The site on this PIN domain nuclease, from a Microbacterium toxin-antitoxin system, posed a mixed chemical problem. Nonpolar side chains on its helices lay beside acidic and basic residues, so a binder had to cover a greasy surface while accommodating the charges around it.

Target sequence: MTSFLLDTHVWLWMLDDNPRLRGRIRAIVQDESSDLHLSAASLWEISIKMHQGRLRLAGSTEEHLRDRLRVTRVSAVPIDASDAFAAGALPHHHADPFDRMIVTHARALKVPLLTADPRLAAYDVETVMD

Starting nanobody: EVQLVESGGGLVQPGGSLRLSCVGSGRFSRYSIVGWYRQAPGQEPEFLARIVLGRRTEYADSVKGRFTISRDLAKSTVYLQMDYLKPEDTAVYYCNAFNLLYGDEAWGQGTQVTVSS

Predicted structure:
Amino acid sequence: MTSFLLDTHVWLWMLDDNPRLRGRIRAIVQDESSDLHLSAASLWEISIKMHQGRLRLAGSTEEHLRDRLRVTRVSAVPIDASDAFAAGALPHHHADPFDRMIVTHARALKVPLLTADPRLAAYDVETVMD
Amino acid sequence: EVQLVESGGGLVQPGGSLRLSCVGSGRFSRYSIVGWYRQAPGQEPEFLARIVLGRRTEYADSVKGRFTISRDLAKSTVYLQMDYLKPEDTAVYYCNAFNLLYGDEAWGQGTQVTVSS
Repeated sequence: MTSFLLDTHVWLWMLDDNPRLRGRIRAIVQDESSDLHLSAASLWEISIKMHQGRLRLAGSTEEHLRDRLRVTRVSAVPIDASDAFAAGALPHHHADPFDRMIVTHARALKVPLLTADPRLAAYDVETVMD
Repeated sequence: EVQLVESGGGLVQPGGSLRLSCVGSGRFSRYSIVGWYRQAPGQEPEFLARIVLGRRTEYADSVKGRFTISRDLAKSTVYLQMDYLKPEDTAVYYCNAFNLLYGDEAWGQGTQVTVSS
């Protein structure tokens, strides 16, 4: 069993069965032996978009997202104070606070980050791209 | 919008086999869950089988070992192979598709399966 952290877009592509989900990333997320994680920062980012009406809602945002984590068998990674300090201390390669927390969680878990964003490869974290 | 059309139903003797097809149009390939349900007269709909996230198959206990679900993305088609059919399998069979991101759901019109001598 190999563990991975999903960036926000990869998880959304799983939920949509989106054709952008391809190559190595697709093989990993479809492998039943993969241990998949999602940062609470991704849930926060998605929740903002749902409340802004950028994604359609079915029921409450929390119930919706918890159900989707369950169906996709993805474990949420909570944000604690140590994570916050670590994210703030990252090199200034990228300004997006959600991405900085996602990188922080991948580093803390010592797992590869599945992402299509090449800018995240600048951090000291293993990235998997298609 | 997605339209789902079932076919392959009919009359079959006990112990026989049928293969149901469900052909989808539009965004059918972008449905995270596809599956089959059935409903006999006066009964609640019963889940039978589904494919989750393009690969994980799940079956109801009542059909495990007898029914097999499969998907052909190139043909936008989901199949239900039904073997060792019993009179209690008599029902209208429905195809269902669900998109986990948007919550969209589609149902077919149903196809009748009758198992009788």

All structures and binding outcomes described here came from a predictive model, and none was measured. Residues are numbered sequentially along each chain, without an antibody numbering scheme.

In the starting complex, CDR3 residues L100 and L101 formed backbone hydrogen bonds with target L15, while binder R30 and N99 engaged target D16. In CDR2, L53 rested against target M14 and T72. Each variant was made from, and compared with, the best design so far, called the incumbent.

## Variant 1: R56→Y

The CDR2 swap R56→Y raised predicted affinity and was carried forward. Arginine had hydrogen-bonded to the backbone of target V71 but lay against the like-charged target R73. Tyrosine kept that bond and packed against target E32 and R73, probably relieving repulsion. Binder R55 also gained bonds to the target backbone at D31 and S34.

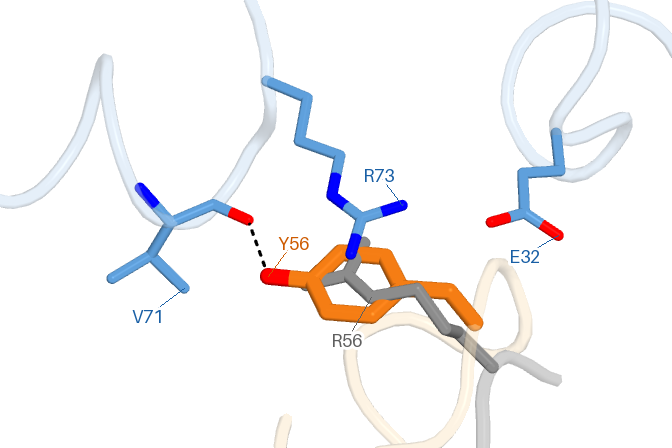
R56→Y is shown with target E32, V71 and R73, with the old side chain gray, the new one orange and target residues blue. These views use one predicted model apiece and draw its polar contacts as dashes; only those that persist from model to model count as bonds in the text.

## Variant 2: N99→L

With N99→L in CDR3, the nanobody was less likely to bind, by the model. Leucine still touched target D16 but could not replace asparagine's hydrogen bond, suggesting that this acidic residue preferred a polar partner.

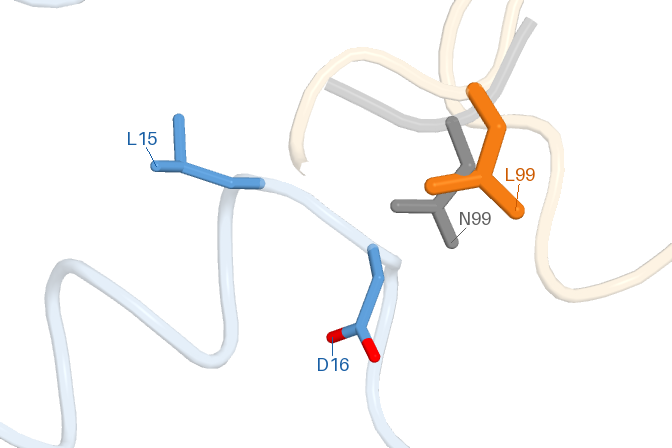
N99→L is shown with target L15 and D16.

## Variant 3: L53→E

L53→E in CDR2 made predicted affinity far lower. Leucine had covered target M14 and T72, whereas the variant could not be placed reliably on the target. Burying a carboxylate against that largely nonpolar patch may have been too costly.

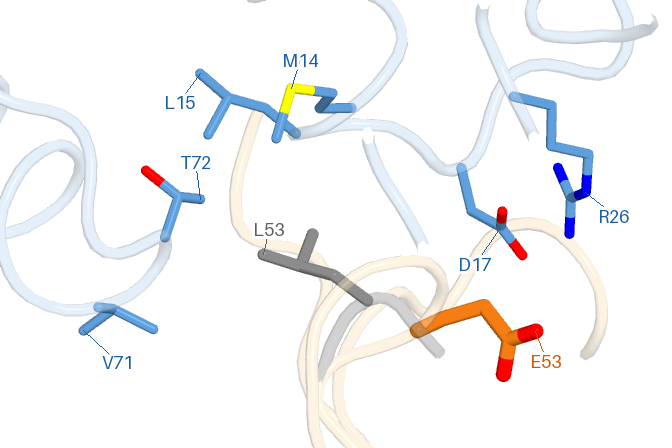
L53→E is shown with target residues including M14, V71 and T72.

## Variant 4: R30→V + E58→K

The pair R30→V + E58→K, in CDR1 and CDR2 respectively, left the design much less likely to bind, by the model. R30 had formed a salt bridge with target D16 and touched target P19, while E58 only grazed target R73. No dependable complex emerged. Removal of the salt bridge was a plausible cause, but neither swap was tested alone.

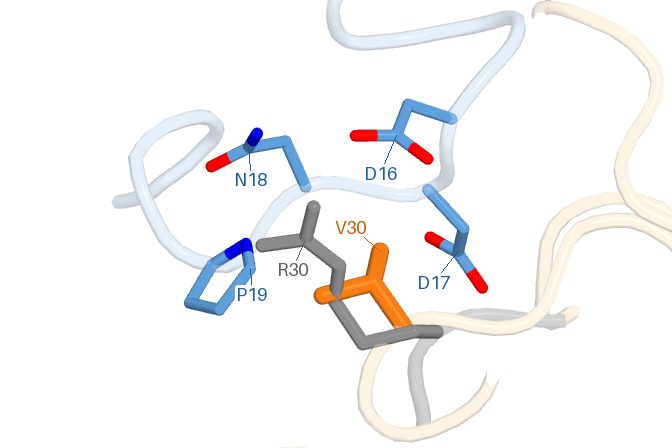
R30→V is shown with target D16, D17, N18 and P19.

## Variant 5: N99→S

Predicted affinity fell sharply with N99→S. Serine held no consistent target contact, so the hydrogen bond to target D16 disappeared, as did the backbone bond between binder L100 and target L15. Polarity alone was apparently insufficient, perhaps because serine was too short to reach.

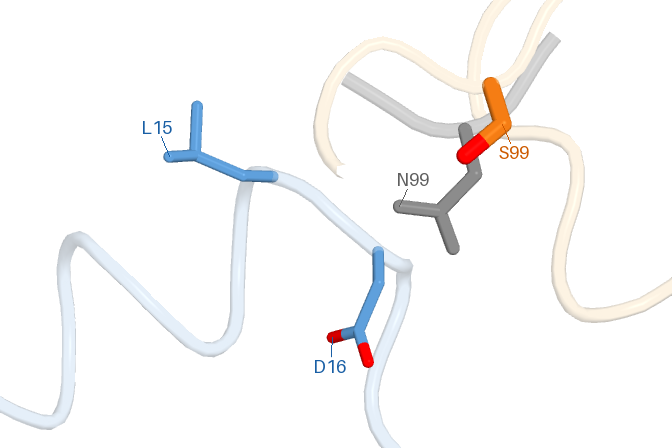
N99→S is shown with target L15 and D16.

## Variant 6: L53→N

L53→N left predicted affinity about the same, and the incumbent stayed. Asparagine exchanged packing against target M14 and T72 for hydrogen bonds to the M14 backbone and, through its own backbone, to target Q30. Elsewhere, binder R30 and R55 gained bonds while N99 lost its bond to target D16. The gains and losses seemed to balance.

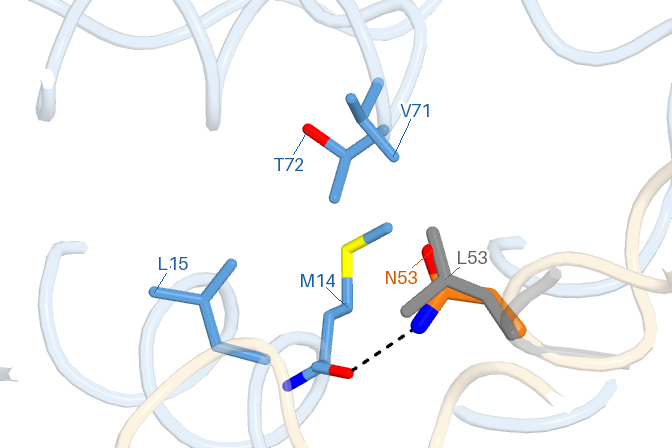
L53→N is shown with target M14, L15, V71 and T72.

## Variant 7: F98→L + N99→S

F98→L + N99→S in CDR3 gave much lower predicted affinity. Position 98 lost its marginal contact with target R68, and serine merely brushed target L15 and D16, without asparagine's hydrogen bond. N99→S had already been very damaging alone, and F98→L did not rescue it.

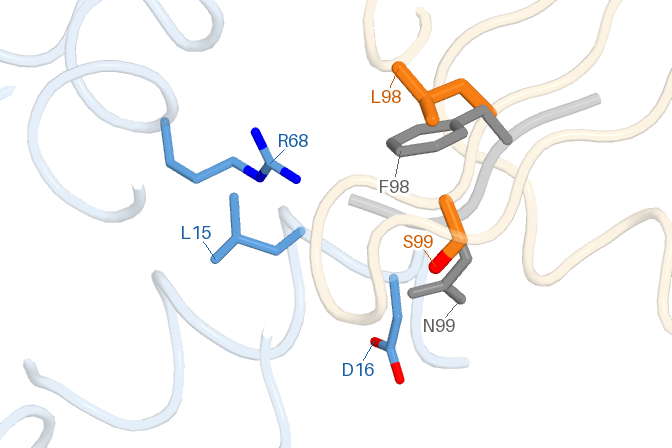
F98→L + N99→S is shown with target L15, D16 and R68.

## Variant 8: G54→T

After G54→T in CDR2, the model rated binding less likely. Threonine made a hydrogen bond to target Q30, which glycine had scarcely reached, but binder N99 lost its bond to target D16. A branched residue in place of flexible glycine may have shifted how the nanobody sat, outweighing the local gain.

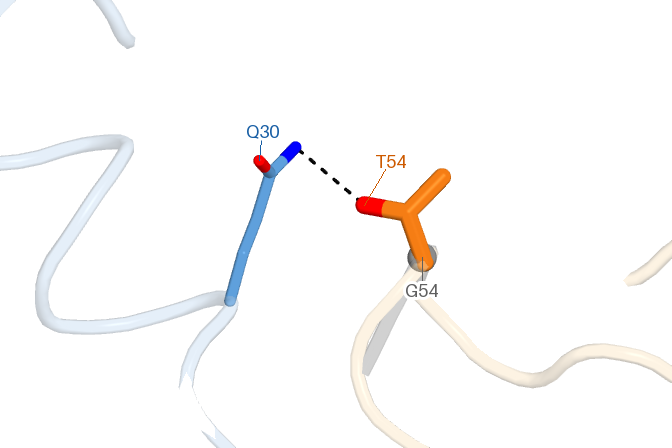
G54→T is shown with target Q30.

## Variant 9: S29→G + Y31→F

S29→G + Y31→F in CDR1 gave higher predicted affinity, and both swaps entered the incumbent. S29 had lightly touched target D17, and Y31 had skimmed target D16 and D17. Afterward, glycine had no stable contact and phenylalanine only grazed D17. These contacts did not explain the gain, and neither swap could be credited separately.

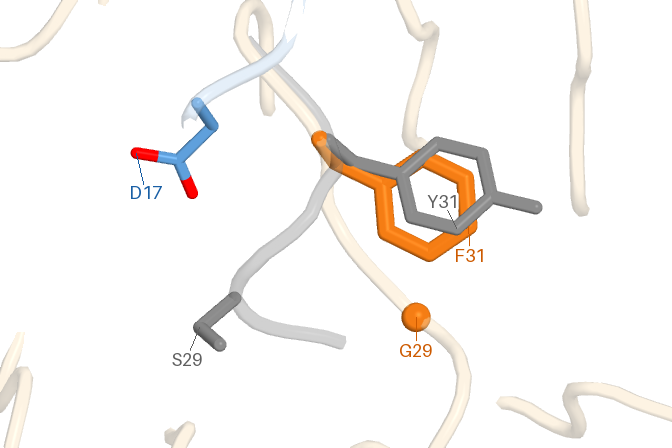
S29→G + Y31→F is shown with target D17.

## Variant 10: N99→L

Repeated on the new incumbent, N99→L made binding far less likely, by the model. Here asparagine had bonded to both the side chain and the backbone of target D16. Leucine made neither bond and lay against target D17 instead, while binder R30 lost its salt bridge to D16. The wider disruption may explain why the penalty exceeded that in variant 2.

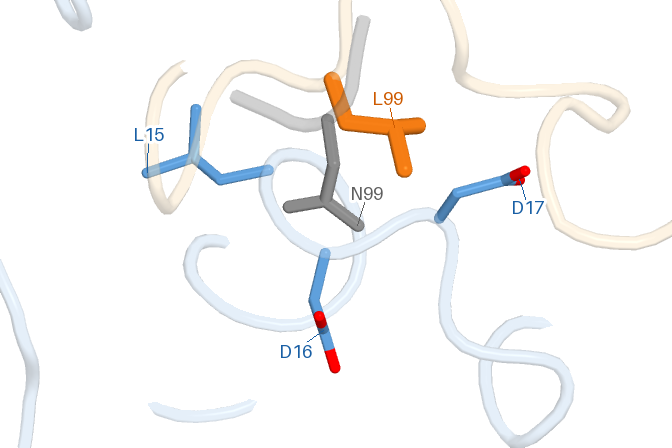
N99→L is shown with target L15, D16 and D17.

## Variant 11: L53→D

L53→D lowered predicted affinity greatly. With aspartate replacing the leucine that covered target M14 and T72, the model found no convincing binding arrangement. Since the similarly sized but neutral asparagine had been tolerated and glutamate had not, negative charge was the likely problem.

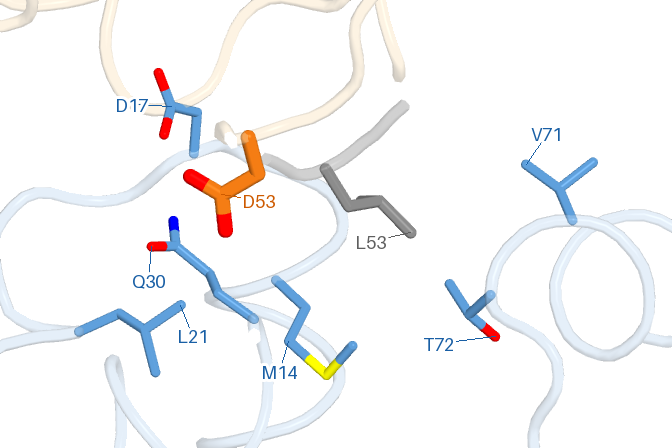
L53→D is laid onto the earlier design's pose, with target residues including M14, D17 and T72.

## Variant 12: L53→V

With L53→V, the design was more likely to bind, by the model, and became the incumbent. Valine preserved the contacts with target M14 and T72, and neighboring binder V52 now packed against target V71. The shorter nonpolar side chain may have let CDR2 settle closer.

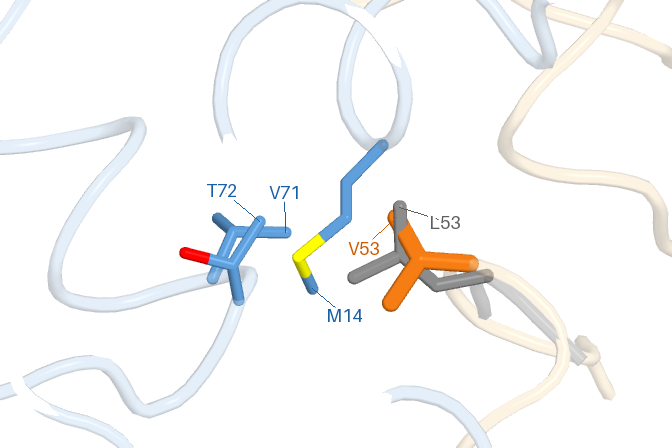
L53→V is shown with target M14, V71 and T72.

## Variant 13: Y56→Q

Y56→Q lowered predicted affinity. Glutamine kept the bond to the target V71 backbone and the contact with target R73, but lost tyrosine's packing against target E32 and V71. Together with variant 1, this suggested that the broad aromatic ring contributed something beyond the absence of positive charge.

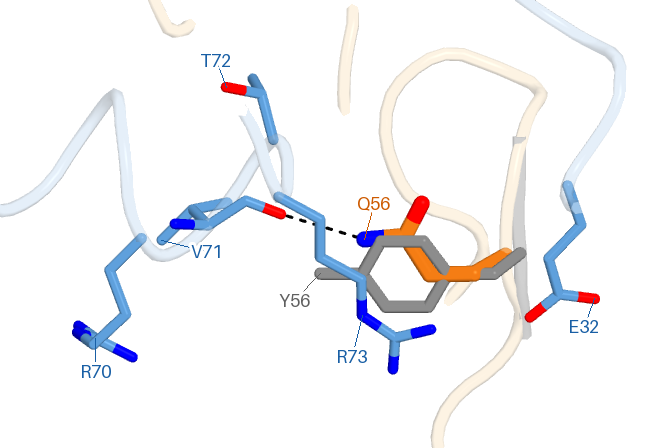
Y56→Q is shown with target residues including E32, V71 and R73.

## Variant 14: S32→I

The CDR1 swap S32→I brought a large drop in predicted affinity. Isoleucine still touched target L15 but lacked the hydroxyl that had bonded to its backbone. Binder V53 also lost contact with target M14 and T72, as though the added bulk had displaced CDR2.

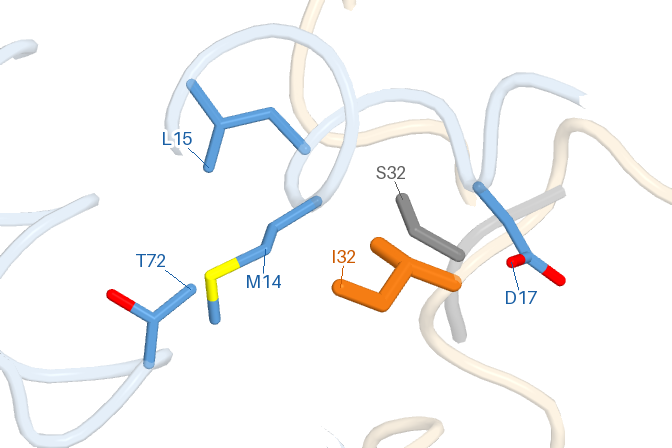
S32→I is shown with target M14, L15, D17 and T72.

## Variant 15: S32→T + V53→L

S32→T + V53→L made the nanobody much less likely to bind, by the model. Threonine kept the bond to the target L15 backbone and added contacts with target D16 and D17, while leucine still covered target M14 and T72. However, binder V52 and Y56 no longer packed against target V71, and binder framework residue R71 lost a salt bridge to target D17. V53→L reversed an earlier gain and threonine may have added crowding, but their shares were not separated.

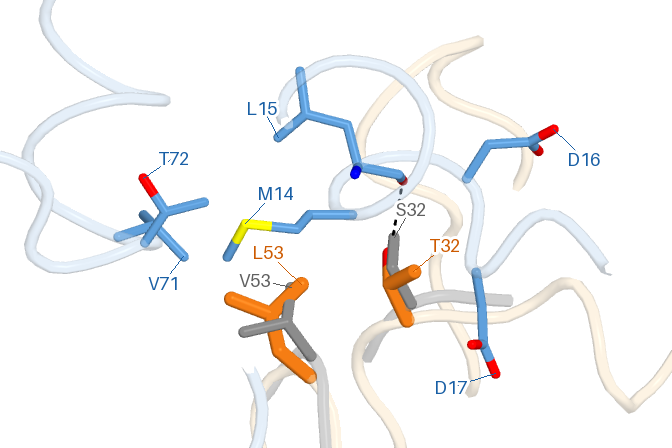
S32→T + V53→L is shown with target M14, L15, D16, D17, V71 and T72.

## The resulting design

The best design was variant 12, which carried S29→G + Y31→F + L53→V + R56→Y. Its predicted affinity was far higher than that of the starting nanobody, and its interface was modelled with confidence.

Final sequence: EVQLVESGGGLVQPGGSLRLSCVGSGRFGRFSIVGWYRQAPGQEPEFLARIVVGRYTEYADSVKGRFTISRDLAKSTVYLQMDYLKPEDTAVYYCNAFNLLYGDEAWGQGTQVTVSS

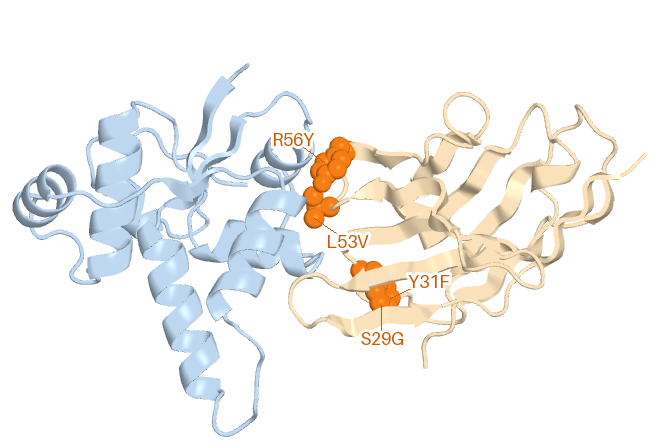
The whole final complex is shown with the target pale blue, the binder pale orange and the side chains that differ from the start as orange spheres.

## What the predictions favored

Around target L15 and D16, the predictions favored precisely fitted polar groups on the binder: asparagine at 99 to bond to D16, a small serine at 32 to bond to the L15 backbone, and probably arginine at 30 for its salt bridge. Binder L100 and L101 supplied packing and backbone bonds there, although neither was varied.

Around target M14, V71, T72 and R73, they favored an uncharged residue at binder position 53, with valine the best of those tried, and an aromatic hydrogen-bond donor, tyrosine, at 56. Binder R55, also never varied, bonded extensively to the target backbone.

The swaps to avoid, by the model, were acids at 53, leucine or serine at 99, threonine for glycine at 54, glutamine or arginine at 56 and, probably, added bulk at 32. A new local contact did not ensure higher predicted affinity when established contacts were lost elsewhere.